Interviewer: The target is a probable [Fe-S]-dependent transcriptional repressor from Proteus mirabilis.

Target sequence: MASLMQVRDCVALNGRADARLVSHQLNMPEPMVKAMLERLTLMGKLEEVDVEECLVGSCKSCPEATACQTKVYQLRS

Starting nanobody: QVQLQESGGGLVQAGGSLRLSCTTSGFSFDVFLDSWFRQAPGEEREFVGAILSITRNKYYADSVKGRFTISRDNAKNTFYLQMNSLKTEDTAVYYCAAWVDDDGDDDDDLYWGQGTQVTVSS

Folding the sequences together gives this model.
């Protein structure tokens, strides 16, 4: 089971990541990754990418007419 | 030191309900993520559900959504797994696990309970 720091490092290595990408790369359950990404964001280690970057970034299935349902994260300075 | 103790396991008929408890003790810091896992014979340990203590957001594996509910009683340092509409496929050893921040820094530790057997008979 990966640590909070390994999840953070996975996001940093990819530049931007959603829970599915981290789940696949670390072989972790996606719901668990969602919880850990939320925790890291509350700690100030990650930040959510805004809607504009979500539509341009890795959220390829996000409908352009509706809000992206997948949260995307990046390392916060 | 840090200890987690599961209780409430046992034998139950399919369609029935069971409530598991996990009591935490010995922490210098608050647990930030309370979780349940399970392992059936010959299978890998599987995530069941978690609750993030600060936001109280709950997360579940797809296989248990709508049937299982995780909750926490801060006054008792206990979190629970309410299992409804049980199936034979839910037969496993259930483990509670807690993620703690040992020193208030970015580091974290994961602690496991000893496990409690849940057997669902048809």
């Amino acid at each position: 089971m990966a640590s909070l720091m390994q999840v953070r490092d996975c996001v940093a290595l990819n530049g931007r990541a959603d829970a599915r990408l981290v789940s696949h790369q670390l072989n972790m359950p996606e719901p668990m990754v969602k919880a850990m990404l939320e925790r890291l964001t509350l700690m100030g280690k990650l930040e959510e990418v805004d809607v504009e970057e979500c539509l341009v970034g890795s959220c390829k299935s996000c409908p352009e007419a509706t809000a992206c349902q997948t949260k995307v994260y990046q390392l916060r300075s | 030191q840090v200890q987690l103790q599961e209780s409430g396991g046992g034998l139950v008929q399919a369609g029935g309900s069971l409530r598991l408890s996990c009591t935490t003790s010995g922490f210098s810091f608050d647990v930030f993520l309370d979780s349940w896992f399970r392992q059936a014979p010959g299978e890998e340990r599987e995530f069941v559900g978690a609750i993030l203590s600060i936001t109280r957001n709950k997360y579940y594996a797809d296989s248990v959504k709508g049937r299982f509910t995780i909750s926490r009683d801060n006054a008792k340092n206990t979190f629970y797994l309410q299992m409804n509409s049980l199936k034979t496929e839910d037969t496993a050893v259930y483990y509670c696990a807690a993620w703690v921040d040992d020193d208030g820094d970015d580091d974290d530790d994961l602690y496991w309970g000893q496990g409690t057997q849940v057997t669902v008979s048809s």

Designer: All structures and binding effects here are model predictions, so experiments might show something different.

Interviewer: What does the first step, Tyr59→Leu/Asp106→Trp/Leu110→Tyr, do to the binder?

Designer: Predicted affinity decreases sharply. Originally, Tyr59 in CDR2 lies against target Pro31, Lys34 and Ala35 and hydrogen-bonds to Glu38. In CDR3, Asp106 touches target Met5 and Leu110 touches target Met1. The mutant cannot be placed reliably, and no single mutation can be blamed. The starting design remains the incumbent.

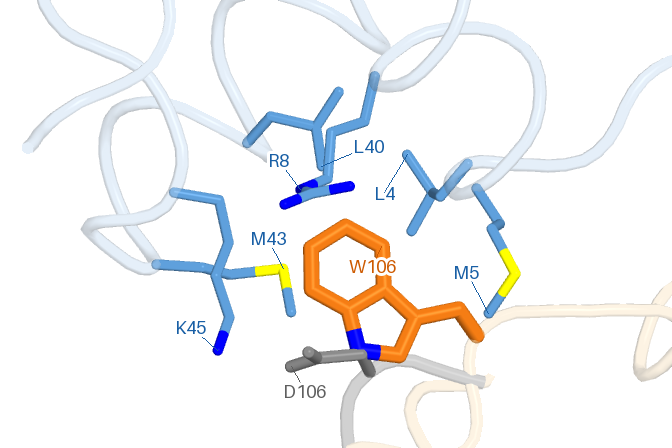
Asp106→Trp near target Met5 and Arg8, with the old binder overlaid on the new pose, the old side chain gray, the new orange and target residues blue. Each close-up shows one of several predicted models, with close polar atoms joined by dashes; the text follows the consensus of the predictions, so the two can differ.

Interviewer: What about Phe32→Tyr/Asp103→Ser/Asp106→Glu?

Designer: It is predicted to bind better and becomes the incumbent. Tyr32 in CDR1 keeps phenylalanine's contacts with target Leu4 and Arg39, while position 103 has no stable partner either way. The longer Glu106 adds contacts with target Leu4, Leu40 and Lys45, a salt bridge to Arg8 and a backbone hydrogen bond with Met5. That reach may help, but the three mutations arrive together.

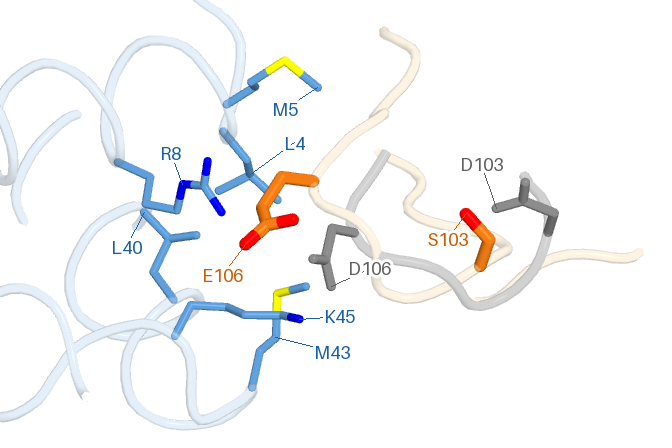
Asp106→Glu and Asp103→Ser, with target Leu4, Met5, Arg8 and Lys45.

Interviewer: And Tyr59→Ser?

Designer: Predicted binding is greatly reduced, and no trustworthy pose emerges. Serine keeps a hydroxyl, but is probably too short to reach target Glu38 or cover Pro31, Lys34 and Ala35 as the ring does. Tyr59 stays.

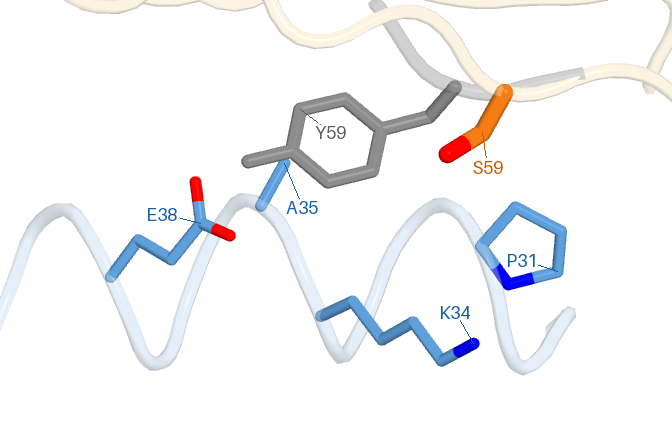
Tyr59→Ser, with target Pro31, Lys34, Ala35 and Glu38.

Interviewer: How does Asp108→Ile in CDR3 fare?

Designer: It is far less likely to bind, by the model, and is dropped. Asp108 sits against target Ser3 and Leu4 and hydrogen-bonds to the Leu4 backbone. Isoleucine touches target Leu4 and Met43, but its side chain cannot make that bond. Binder Tyr32 also loses its contacts, suggesting that the aspartate helps position the wider interface.

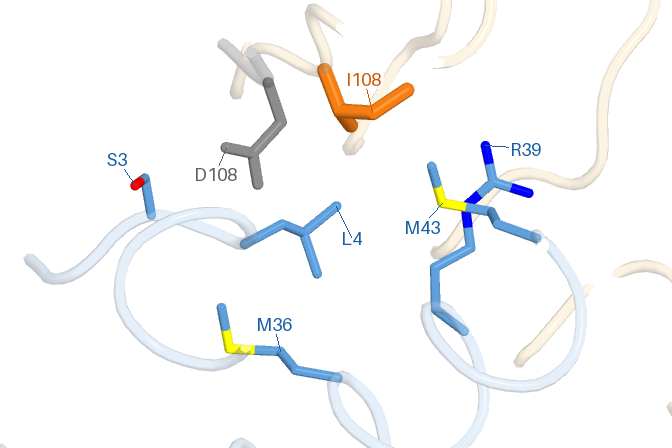
Asp108→Ile, with target Ser3, Leu4 and Met43.

Interviewer: What happens with Val31→Ile in CDR1?

Designer: Predicted binding is essentially unchanged, so the incumbent stands. Neither side chain touches the target consistently, which presumably leaves the extra carbon little to do.

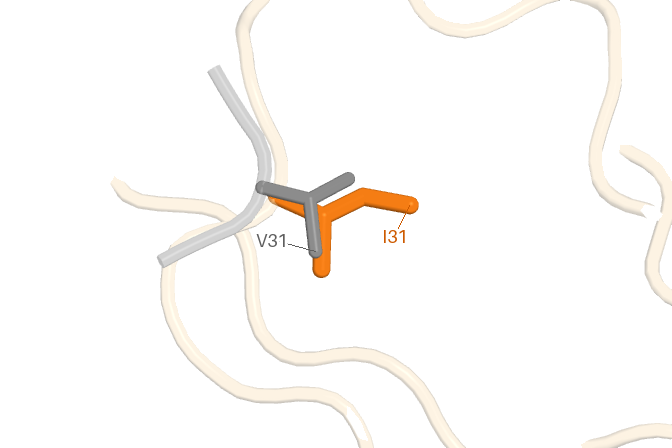
Val31→Ile, with no target residue close enough to draw.

Interviewer: And Ile54→Ala/Asp101→His/Leu110→Tyr?

Designer: Predicted affinity stays about level, and the set is not kept. Position 54 in CDR2 only grazes target Leu42 with either residue. In CDR3, His101 adds target Met43 to aspartate's Leu4 contact, and Tyr110 meets target Met1 as leucine does. Binder Glu106 loses contacts with target Leu4 and Arg8, so gains and losses may cancel.

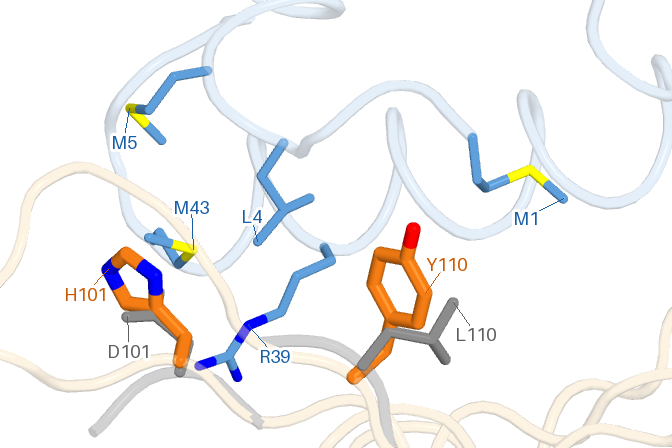
Asp101→His and Leu110→Tyr, with target Met1, Leu4 and Met43.

Interviewer: What does Trp99→Ile in CDR3 do?

Designer: It is predicted to diminish binding severely and is discarded. Tryptophan rests on target Met1 and Met32, whereas isoleucine meets Leu4 and Arg39. Binder Tyr32 loses those same partners, and framework Phe37 leaves target Met1. The nanobody seems to settle into a different, poorer arrangement.

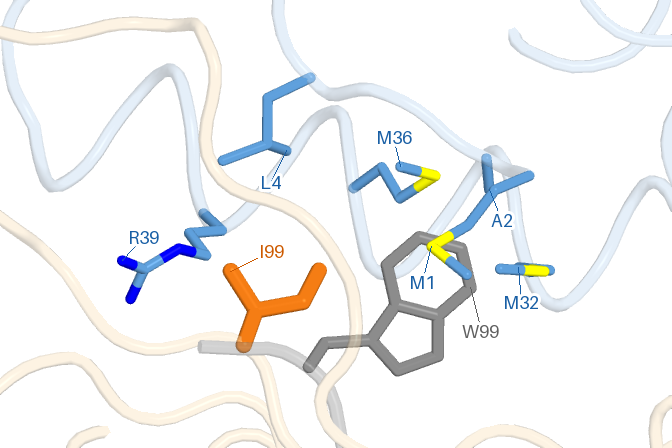
Trp99→Ile, with target Met1, Leu4, Met32 and Arg39.

Interviewer: And Asp101→His on its own?

Designer: Predicted affinity increases slightly, making this the incumbent. Histidine keeps target Leu4 and adds Met43, and a largely neutral ring plausibly suits these hydrophobic neighbours better than a carboxylate. Nearby, binder Asp105 gains a salt bridge to target Lys45, and binder Asp107 hydrogen-bonds to target Ser3 and the Met5 backbone. Meanwhile, binder Glu106 lets go of target Leu4 and Met5.

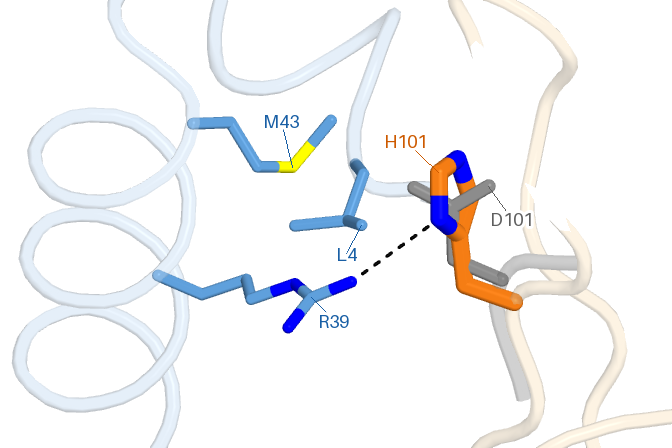
Asp101→His, with target Leu4, Arg39 and Met43.

Interviewer: How about Trp99→Met?

Designer: Predicted binding is improved, and Met99 joins the incumbent. Of tryptophan's target partners, now Met1, Met32 and Met36, it keeps only Met32. However, binder His101 and Glu106 both gain target Met5, and Glu106 makes a backbone hydrogen bond to target Ser3. Perhaps CDR3 settles better, though shedding bulk cannot be the whole explanation, given isoleucine's earlier result.

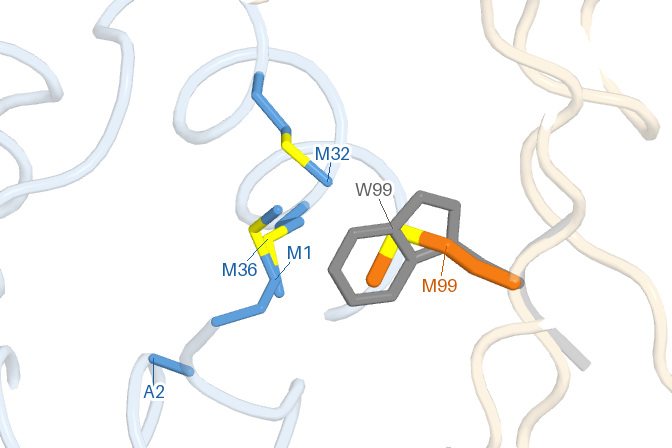
Trp99→Met, with target Met1, Met32 and Met36.

Interviewer: What comes of Thr55→Glu in CDR2?

Designer: There is little change in predicted affinity, so Thr55 stays. Threonine skims target Glu38 and Leu42, while glutamate rests on Leu42 and forms a salt bridge with Arg39. But binder Asn57 and Tyr59 lose their hydrogen bonds to target Glu38, which may offset the new charge pair.

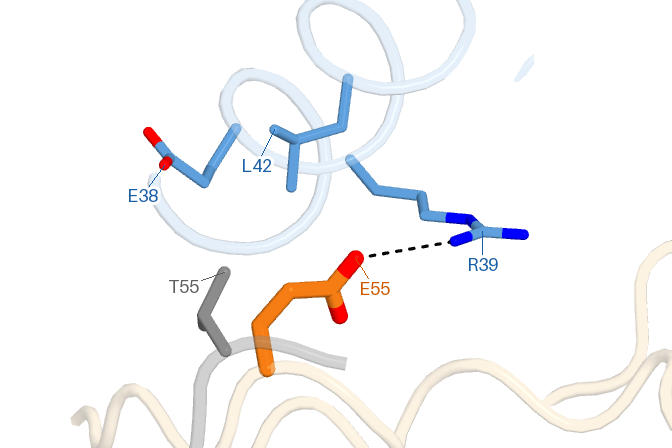
Thr55→Glu, with target Glu38, Arg39 and Leu42.

Interviewer: And Leu110→Tyr alone?

Designer: It is predicted to bind about equally well and is not adopted. Tyrosine keeps target Met1, adds Met32 and hydrogen-bonds to the Ala2 backbone. In an apparent trade, binder Phe37 loses target Met32, and binder Asp108 loses its packing against target Leu4.

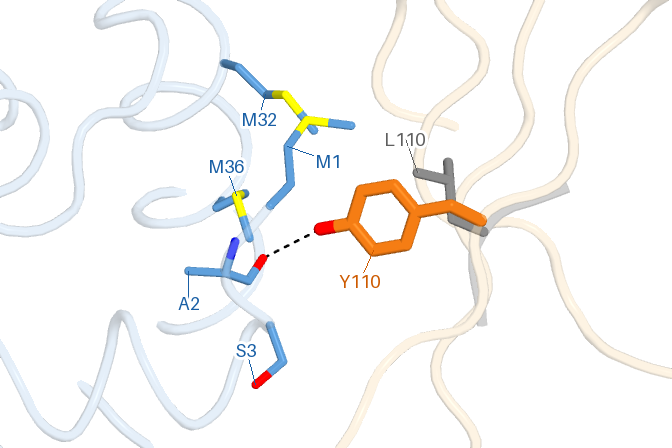
Leu110→Tyr, with target Met1, Ala2 and Met32.

Interviewer: What about the step Ser53→Leu/Ile54→Ala/Met99→Ile?

Designer: Predicted binding is roughly unchanged, and the incumbent holds. In CDR2, position 53 still has no lasting contact, and position 54 still brushes target Leu42. Ile99 touches target Met32 more lightly than methionine does. Isoleucine is tolerated here despite its earlier cost, so its effect seems to depend on the surrounding sequence.

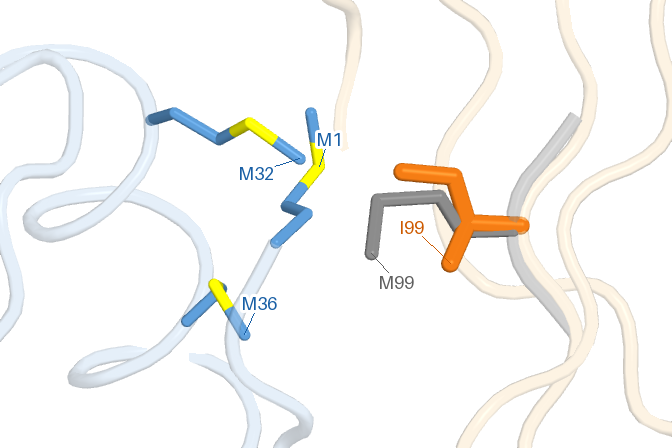
Met99→Ile, with target Met1, Met32 and Met36.

Interviewer: And Asp30→Ser/Lys58→Thr/Met99→Gly?

Designer: By the model, it is about as likely to bind, so nothing carries forward. Binder positions 30 and 58 have no stable target contact before or after. Glycine gives up target Met32, while binder His101 gains target Met43 and a hydrogen bond to Arg39, possibly compensating.

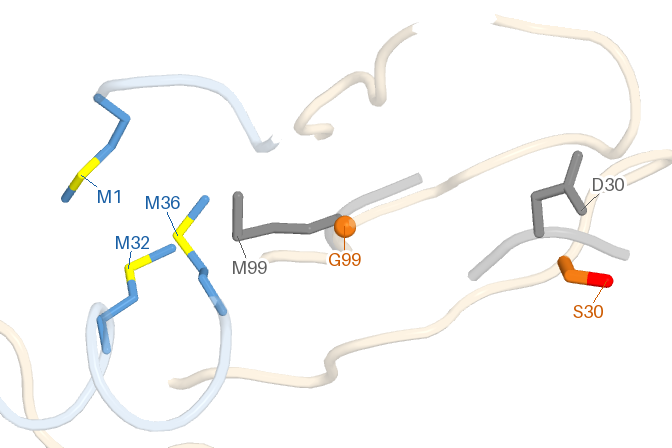
Met99→Gly and Asp30→Ser, with target Met1, Met32 and Met36.

Interviewer: How does Tyr32→Trp/Asp105→Thr/Glu106→Asp turn out?

Designer: Predicted affinity decreases, and the set is dropped. Trp32 adds target Met36 to Leu4 and Arg39, and Thr105 loses a faint contact with target Met5. Asp106 pairs with target Lys45 instead of Arg8 and loses the bond to Ser3. Binder Met99 and His101 lose target Met32 and Leu4, respectively. The bigger ring may disturb its neighbours, but this step does not isolate it.

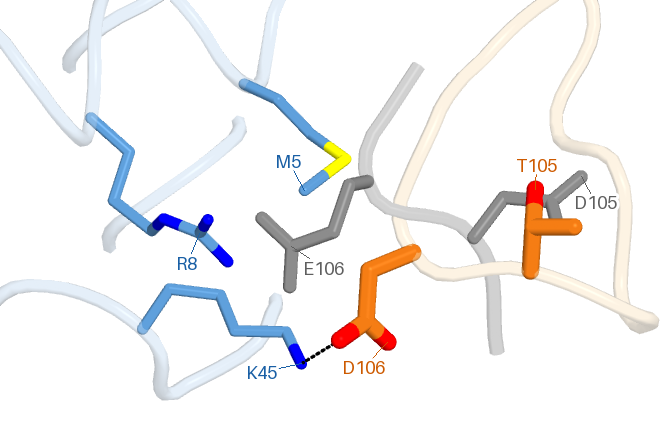
Glu106→Asp and Asp105→Thr, with target Met5, Arg8 and Lys45 and the old binder overlaid on the new pose.

Interviewer: And Tyr32→Glu?

Designer: It is predicted to bind far worse, so Tyr32 stays. Although glutamate could in principle pair with target Arg39, it hardly touches it and loses Leu4. Binder Leu33 and Met99 also come off target Met32. This spot probably needs a ring's broad surface against the leucine and arginine more than it needs a charge.

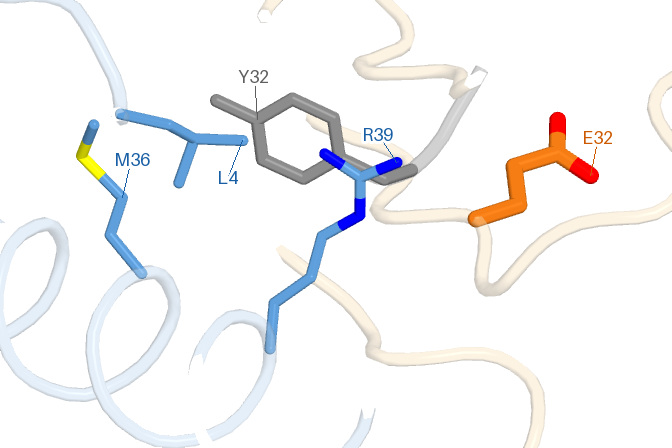
Tyr32→Glu, with target Leu4, Met36 and Arg39.

Interviewer: What does Ser28→Thr/Phe29→Asp/Glu106→Asp do?

Designer: Predicted affinity hardly moves, leaving the incumbent in place. Neither CDR1 position engages the target steadily, before or after. Asp106 keeps the backbone hydrogen bond to target Ser3 and the Met5 contact but loses the Arg8 salt bridge, which suggests that bridge is dispensable.

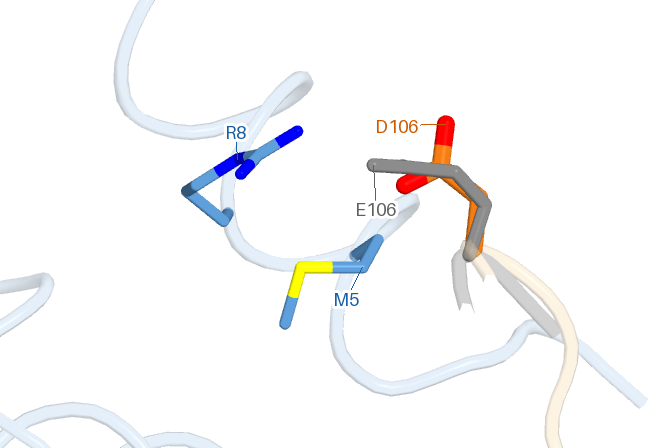
Glu106→Asp, with target Met5 and Arg8.

Interviewer: Which design is best overall?

Designer: The one carrying Phe32→Tyr/Trp99→Met/Asp101→His/Asp103→Ser/Asp106→Glu. It is predicted to bind far better than the start, with a confidently modelled interface.

Final sequence: QVQLQESGGGLVQAGGSLRLSCTTSGFSFDVYLDSWFRQAPGEEREFVGAILSITRNKYYADSVKGRFTISRDNAKNTFYLQMNSLKTEDTAVYYCAAMVHDSGDEDDDLYWGQGTQVTVSS

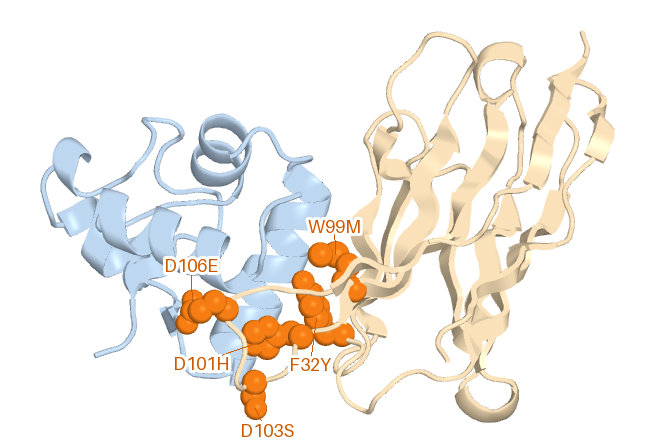
The final complex, with the target pale blue, the binder pale orange and side chains that differ from the start as orange spheres.

Interviewer: So what does this target want from a binder?

Designer: The predictions favor an aromatic ring at binder position 32 against target Leu4 and Arg39, tyrosine at 59 over target Pro31, Lys34 and Ala35 and reaching Glu38, and aspartate at 108 bonding to the target's Leu4 backbone. The binder's hydrophobic Leu33, Phe37, Phe47 and Leu110 cover the patch around target Met1 and Met32, though only Leu110 is varied here.

In CDR3, they favor methionine over tryptophan at 99 and, slightly, histidine over aspartate at 101. Either acidic residue can serve at 106, beside target Ser3 and Met5.

They argue against glutamate at 32, serine at 59 and isoleucine at 108, while isoleucine at 99 is a risk that depends on context. They also give little reason to add contacts at 55 or 110 that come at the expense of existing ones.